Design review of a minibinder against a mycobacterial CdiI domain protein

The starting design is a helical minibinder of 76 residues that lies against its target, a CdiI immunity protein domain-containing protein from Mycobacteriaceae, mainly through its second helix. All structures and binding outcomes here are computed predictions, not assay measurements.

Target sequence: MTRADDFDNTSWKLRQFFGAYFHEDWSLDANDTEEVVEQYLAENRVSPEQAAKLAARIDQIIATHPESELKRVLFDTWGSYYAATAPETYATWLAEIAARFRQVT

Starting design: ESEEERRRRIKREIEQLRSLMDYFEQIIDDTREYFRKYGGRNGRDYRRYVRVLRFYLRIYYEIEGLLLEALAELAD

Predicted structure:
Amino acid sequence: MTRADDFDNTSWKLRQFFGAYFHEDWSLDANDTEEVVEQYLAENRVSPEQAAKLAARIDQIIATHPESELKRVLFDTWGSYYAATAPETYATWLAEIAARFRQVT
Amino acid sequence: ESEEERRRRIKREIEQLRSLMDYFEQIIDDTREYFRKYGGRNGRDYRRYVRVLRFYLRIYYEIEGLLLEALAELAD
Repeated sequence: MTRADDFDNTSWKLRQFFGAYFHEDWSLDANDTEEVVEQYLAENRVSPEQAAKLAARIDQIIATHPESELKRVLFDTWGSYYAATAPETYATWLAEIAARFRQVT
Repeated sequence: ESEEERRRRIKREIEQLRSLMDYFEQIIDDTREYFRKYGGRNGRDYRRYVRVLRFYLRIYYEIEGLLLEALAELAD
């Protein structure tokens, strides 16, 4: 497996996070993003190293798409059903998740 | 293992992974349909549904990752 494959593996882990934890019915079992993120970290025993890679990948999503595209990108590419409502933006929602991943010890 | 043997092995793995994805996709679809039709009279039902759905989705995406790795390996 090459260096490009390692980057691709992080992307597939992030796709698993969004697709499985923010699936169509995610809000039936969780009240907010913080709850979902804590469930993910605990159930997958995410290491600090993996969490930092996931956070960096989220930063790339924010950096490569304007806010007007993020809902579609998150749904089509990442499988997320999360709906940000004002004053929250998709960018601030993503930044919040990345910040929490960087706090994994 | 010869290069020809390696490619046949990877192709068999790809076929198996595609079959597994189809299998779990059907389970996921059936789970959603069952809940829409019969679910949701008490809190235990929807919480169980969400946890079961999450479990199968995690597996589905894991298999997808393995499939993409195998496809990349075959392209070498």

Along that helix, binder Tyr46, Tyr49 and Val50 gather around target Leu28, while binder Leu53 and Leu57 rest against target His23. Binder Arg54 and Arg58 meet target Tyr21 and nearby polar residues, and binder Tyr61 covers target Arg15, Gln16 and Gly19. Binder Glu62 and Glu64 form salt bridges with target Lys13 and Arg15, respectively. From the binder's first helix, Arg32 pairs with target Glu24 and Phe35 touches target Leu28. Each round changes the baseline, meaning the best binder design so far, and is compared with it.

Round 1. Changing Tyr46 to Ile and Glu64 to Trp makes predicted binding weaker. The variant gives up an aromatic ring against target Leu28 and the negative charge that pairs with target Arg15. It cannot be placed reliably on the target, so its contacts are unknown, and either change could be responsible.

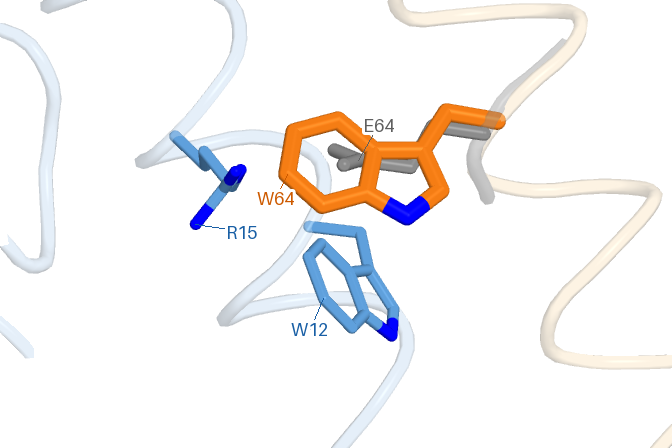
Glu64 to Trp near target Trp12 and Arg15, overlaid on the baseline pose, with the old side chain gray, the new one orange and target residues blue. The close-ups each come from a single predicted structure, whose polar contacts are dashed; the text goes by what most predictions agree on, which may be fewer bonds.

Round 2. With Leu68 to Ala, the design is predicted to bind much more tightly. The leucine has no consistent contact with the target, whereas the alanine sits against target Trp12. A plausible reading is that a methyl group fits beside the bulky indole where a longer side chain cannot settle. Ala68 joins the baseline.

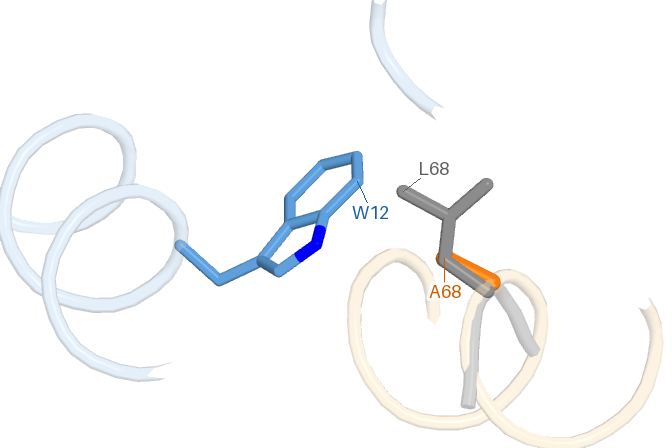
Leu68 to Ala beside target Trp12.

Round 3. Tyr46 to Leu is expected to reduce affinity greatly. The tyrosine rests on target Leu28, and with leucine no dependable pose emerges. Hydrophobic character alone appears insufficient here, and the ring's reach, its flat face or its hydroxyl may matter.

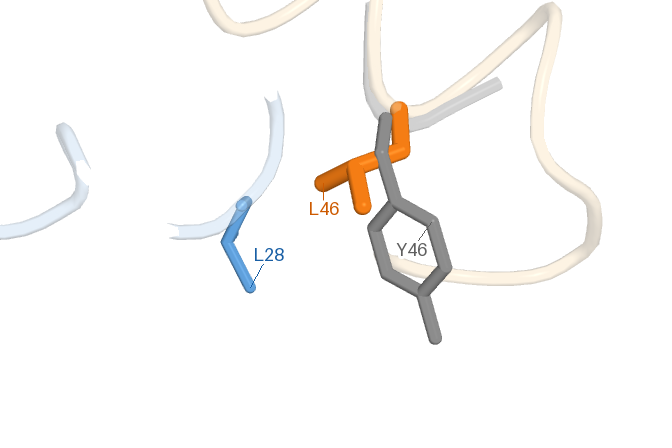
Tyr46 to Leu near target Leu28, overlaid on the baseline pose.

Round 4. After Leu57 to Ala, predicted binding is much weaker. The leucine lies against target Ala20 and His23, but the variant sits differently, with its alanine only grazing target Asn44. Shortening the side chain probably removes nonpolar packing that holds the middle of the helix in place.

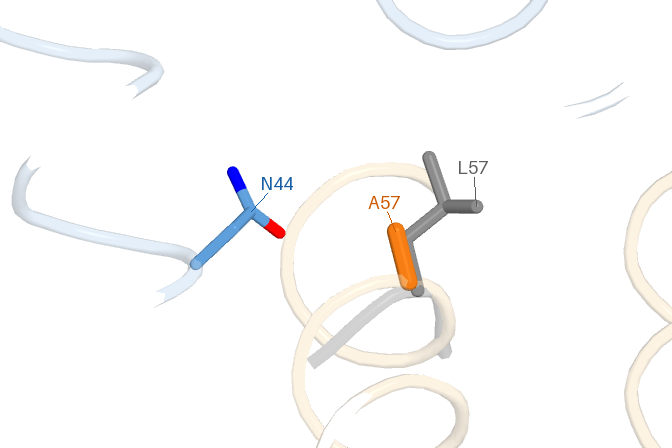
Leu57 to Ala near target Asn44, with the baseline binder overlaid on the new pose.

Round 5. Tyr46 to Phe and Glu64 to Gln give what is expected to be a far weaker binder. Phenylalanine keeps the ring that meets target Leu28 but lacks the hydroxyl. Glutamine resembles the glutamate lying against target Trp12 and Arg15 but cannot form its salt bridge. No trustworthy pose is found, and the two effects cannot be separated.

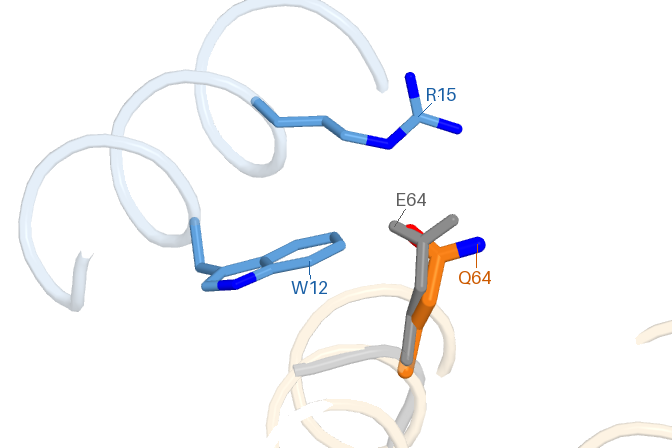
Glu64 to Gln near target Trp12 and Arg15, overlaid on the baseline pose.

Round 6. With Glu64 to Lys alone, the design is predicted to bind much more weakly. Lysine still touches target Trp12 but loses both the packing and the salt bridge with target Arg15. Binder Arg58 gains hydrogen bonds to target Tyr21 and the backbone of target Glu43, which do not compensate. The likely cost is replacing an attractive charge pair with two positive charges.

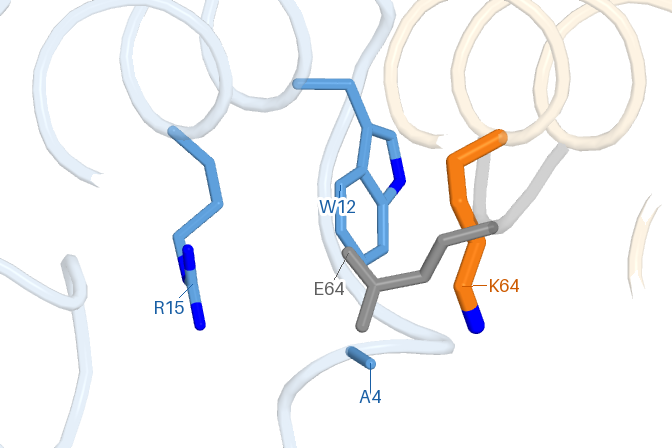
Glu64 to Lys with target Ala4, Trp12 and Arg15.

Round 7. Val50 to Ser together with Leu57 to His is expected to reduce affinity sharply. In the baseline, the valine touches target Asp29 and the leucine meets target Ala20 and His23. The variant adopts another pose in which neither replacement keeps a regular contact, suggesting that more polar side chains suit at least one of these positions poorly.

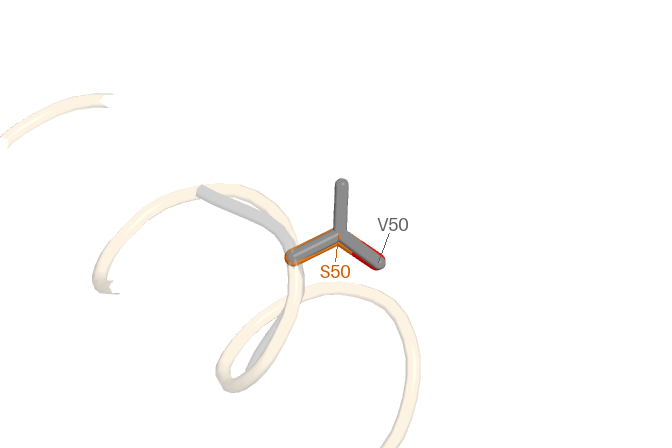
Val50 to Ser, with the baseline binder overlaid on the new pose and no target residue near enough to draw.

Round 8. With Ala72 to Tyr and Asp76 to Gln, predicted binding is stronger. Where alanine makes no lasting contact, tyrosine lies against target Ala4, Asp6 and Phe7 and hydrogen bonds to that aspartate. Elsewhere, binder Tyr61 gains contact with target Ala20, binder Ala68 reaches target Phe7, and binder Glu62 regains its salt bridge with target Lys13. Position 76, in the binder's tail, has no steady partner before or after, so the tyrosine is the likelier contributor, though it is not tested alone. Both changes carry forward.

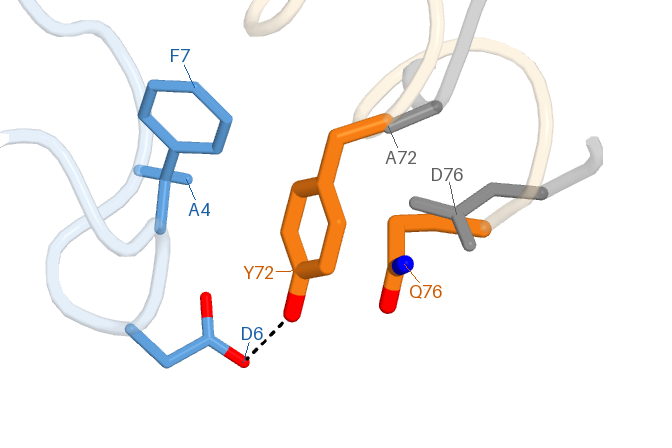
Ala72 to Tyr and Asp76 to Gln with target Ala4, Asp6 and Phe7.

Round 9. Changing Arg32 to Phe and Arg58 to Gln is expected to yield a much weaker binder. The arginines form salt bridges with target Glu24 and Glu43, respectively, and binder Arg58 also meets target Gln16 and Tyr21. Losing positive charges opposite acidic residues may be the cause, but the variant's placement is too uncertain to tell.

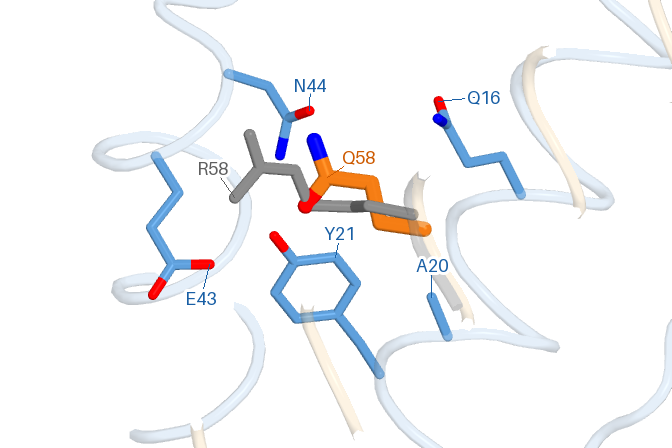
Arg58 to Gln near target Gln16, Tyr21 and Glu43, overlaid on the baseline pose.

Round 10. Leu57 to Thr leaves predicted binding far weaker. Threonine keeps the contact with target Ala20 but loses target His23, and a new salt bridge from binder Arg32 to target Asp25 does not make up the difference. As with alanine, the side chain seems too short to span both partners.

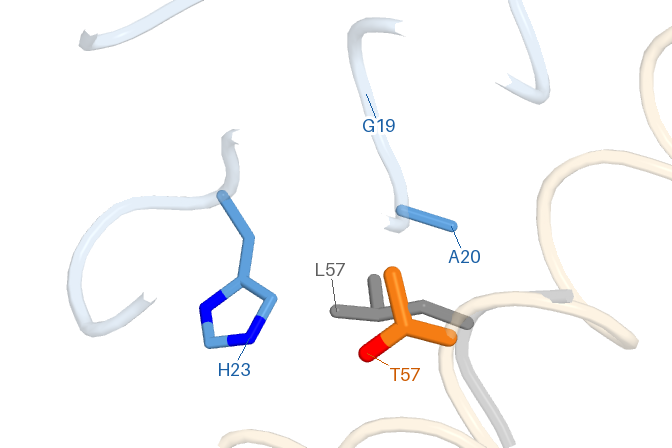
Leu57 to Thr with target Gly19, Ala20 and His23.

Round 11. Val52 to Thr with Glu69 to Gln is expected to enhance affinity. Position 52 has no regular target contact in either form, and position 69 touches target Phe7 in both, so their own contacts do not explain the gain. Elsewhere, binder Val50 adds a backbone hydrogen bond to target His23 and packing against target Trp26, while binder Tyr72 hydrogen bonds to the backbone of target Arg3. The helix may be seated more closely. Both changes enter the baseline.

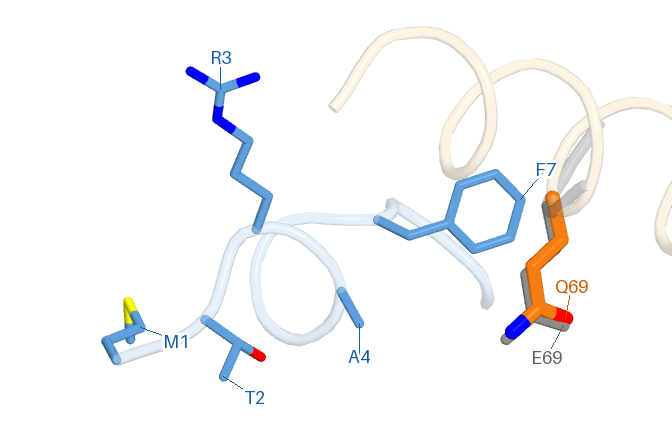
Glu69 to Gln with target Met1, Thr2, Arg3, Ala4 and Phe7.

Round 12. A variant carrying Tyr46 to Phe and Gln76 to Ala is predicted to bind far more weakly. The pose shifts, and the two positions lose their respective contacts with target Leu28 and Arg3. Binder Val50 also leaves target Trp26, and binder Glu62 loses its bonds to target Lys13 and Gln16. This second setback involving Phe46 hints that the tyrosine hydroxyl matters, although another change accompanies it each time.

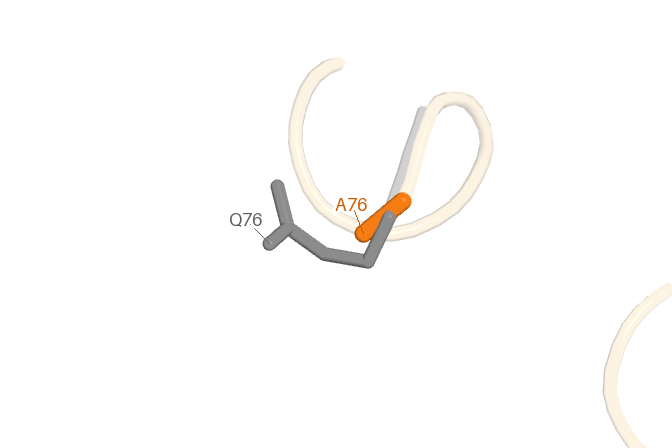
Gln76 to Ala, with the baseline binder overlaid on the new pose and no target residue near enough to draw.

Round 13. With Arg32 to Gln and Arg51 to Gln, predicted binding is much weaker. In the baseline, binder Arg32 only brushes target Glu24, while binder Arg51 forms a salt bridge with target Asp29. The variant docks differently, with Gln32 hydrogen bonding to target Gln16 and Gln51 lacking a stable partner. The positive charges may help orient the binder over this acidic stretch.

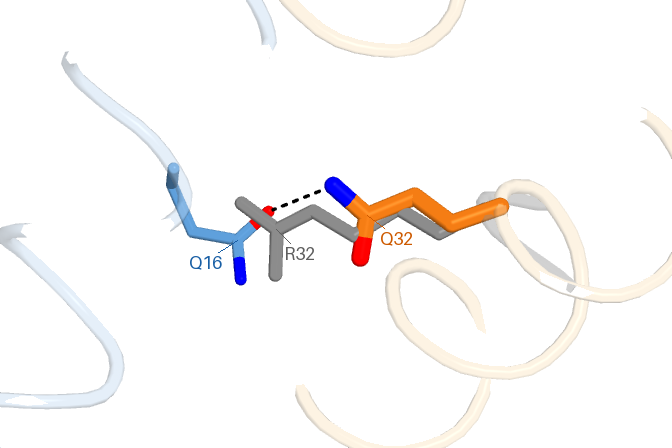
Arg32 to Gln near target Gln16, with the baseline binder overlaid on the new pose.

Round 14. Arg47 to Asn and Arg54 to His are together expected to reduce affinity greatly. Binder Arg47 touches target Asp29, while binder Arg54 lies on target Tyr21, hydrogen bonds to target Gln39 and pairs with target Glu43. In the variant's altered pose, neither shorter residue holds a contact. Position 54 has more to lose, but this round cannot apportion the cost.

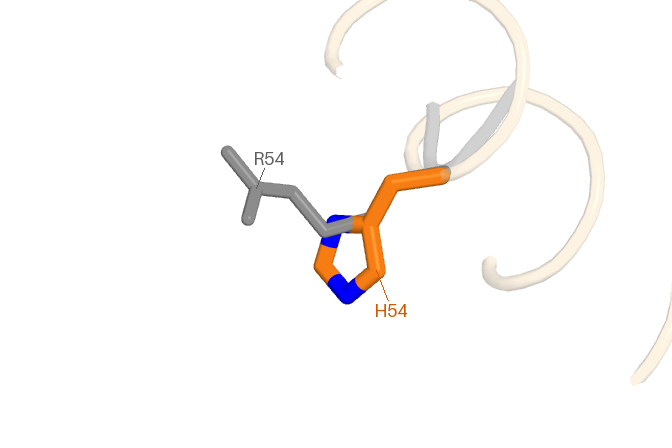
Arg54 to His, with the baseline binder overlaid on the new pose and no target residue near enough to draw.

Round 15. After Leu57 to Val and Tyr72 to Gln, the design is expected to be a much weaker binder. It takes a different pose, with valine against target Gln16 instead of target Ala20 and His23. Glutamine retains none of the tyrosine's contacts with target Arg3, Ala4, Asp6 and Phe7. Both changes shrink a packing surface, so both may contribute.

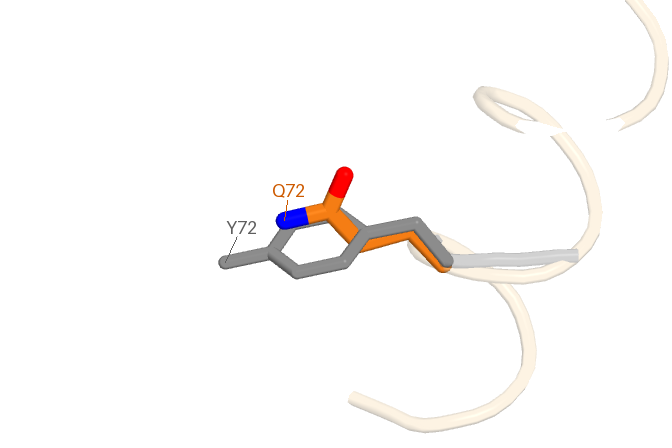
Tyr72 to Gln, with the baseline binder overlaid on the new pose and no target residue near enough to draw.

Round 16. With Tyr49 to Lys and Arg58 to Asn, the design is predicted to bind much more weakly. The tyrosine hydrogen bonds to target Asp25 and rests against it and target Leu28, while the arginine meets target Gln16 and Tyr21. The binder moves, and neither replacement finds a consistent partner. Flexible lysine may be a poor substitute for the ring, or asparagine may offer too little nonpolar surface.

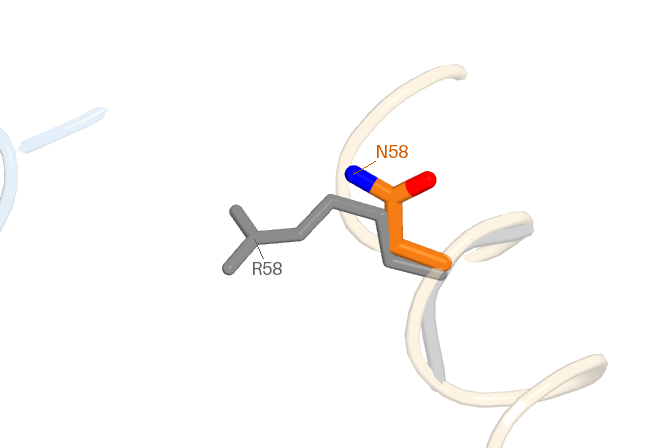
Arg58 to Asn, with the baseline binder overlaid on the new pose and no target residue near enough to draw.

Round 17. Arg54 to Asn on its own makes predicted binding far weaker. No reliable pose remains once the arginine that engages target Tyr21, Gln39 and Glu43 is gone. Asparagine can form hydrogen bonds, but it is short and neutral, which suggests that this site needs arginine's reach, its charge or both.

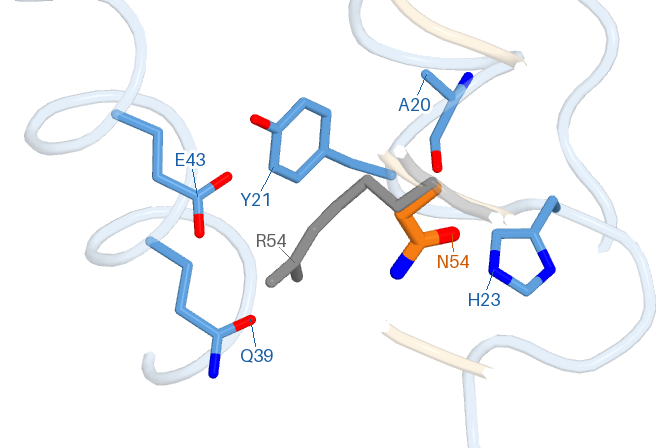
Arg54 to Asn near target Tyr21, Gln39 and Glu43, overlaid on the baseline pose.

Round 18. Arg47 to His and Arg58 to Leu leave predicted binding about the same. Histidine stays against target Asp29 and adds a hydrogen bond to it. Leucine keeps the backbone hydrogen bond to target Gln16 and trades packing against target Tyr21 for target Gln16, Ala20 and Asn44. Binder Arg51 also gains a salt bridge with target Glu43. Gains and losses appear to balance, and the baseline is kept.

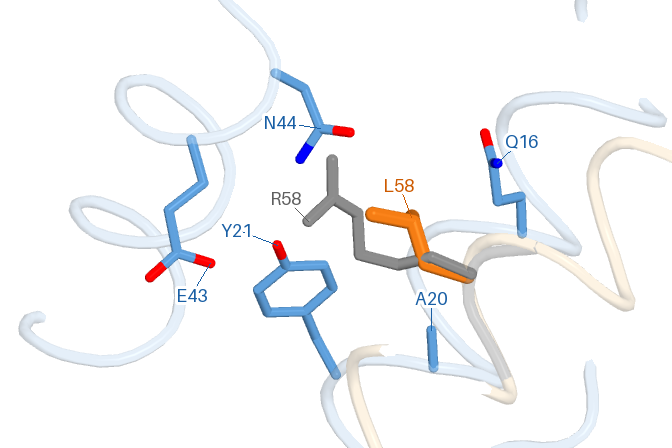
Arg58 to Leu with target Gln16, Ala20, Tyr21, Glu43 and Asn44.

The best design is the baseline from round 11, carrying Val52 to Thr, Leu68 to Ala, Glu69 to Gln, Ala72 to Tyr and Asp76 to Gln. It is predicted to bind much more tightly than the starting design, and its interface is modelled with confidence.

Final design: ESEEERRRRIKREIEQLRSLMDYFEQIIDDTREYFRKYGGRNGRDYRRYVRTLRFYLRIYYEIEGLLAQALYELAQ

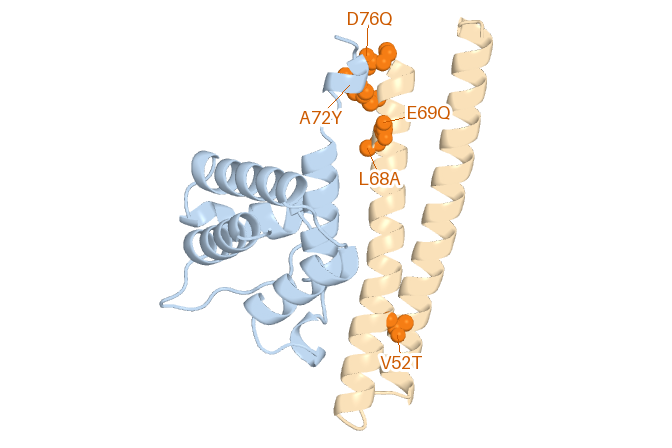
The whole final complex, with the target pale blue, the binder pale orange and side chains that differ from the start as orange spheres.

The predictions favor a binder helix that runs from target Leu28 and Asp29 to the target's N-terminal residues. Single changes give the clearest guidance on its side chains: tyrosine at 46 against target Leu28, a long positive arginine at 54 reaching target Glu43, leucine at 57 spanning target Ala20 and His23, a negative glutamate at 64 facing target Arg15, and a small alanine at 68 beside target Trp12.

Paired changes give softer support for tyrosines at binder positions 49 and 72, where they combine packing with hydrogen bonds, and for keeping binder Val50, Arg51, Thr52, Gln69 and Gln76. Binder positions 47 and 58 tolerate histidine and leucine together, while binder Leu53, Tyr61 and Glu62 sit in the interface but are untested. The predictions argue against an aliphatic residue at 46, a shorter side chain at 54 or 57, a positive charge at 64 and the bulk of leucine at 68.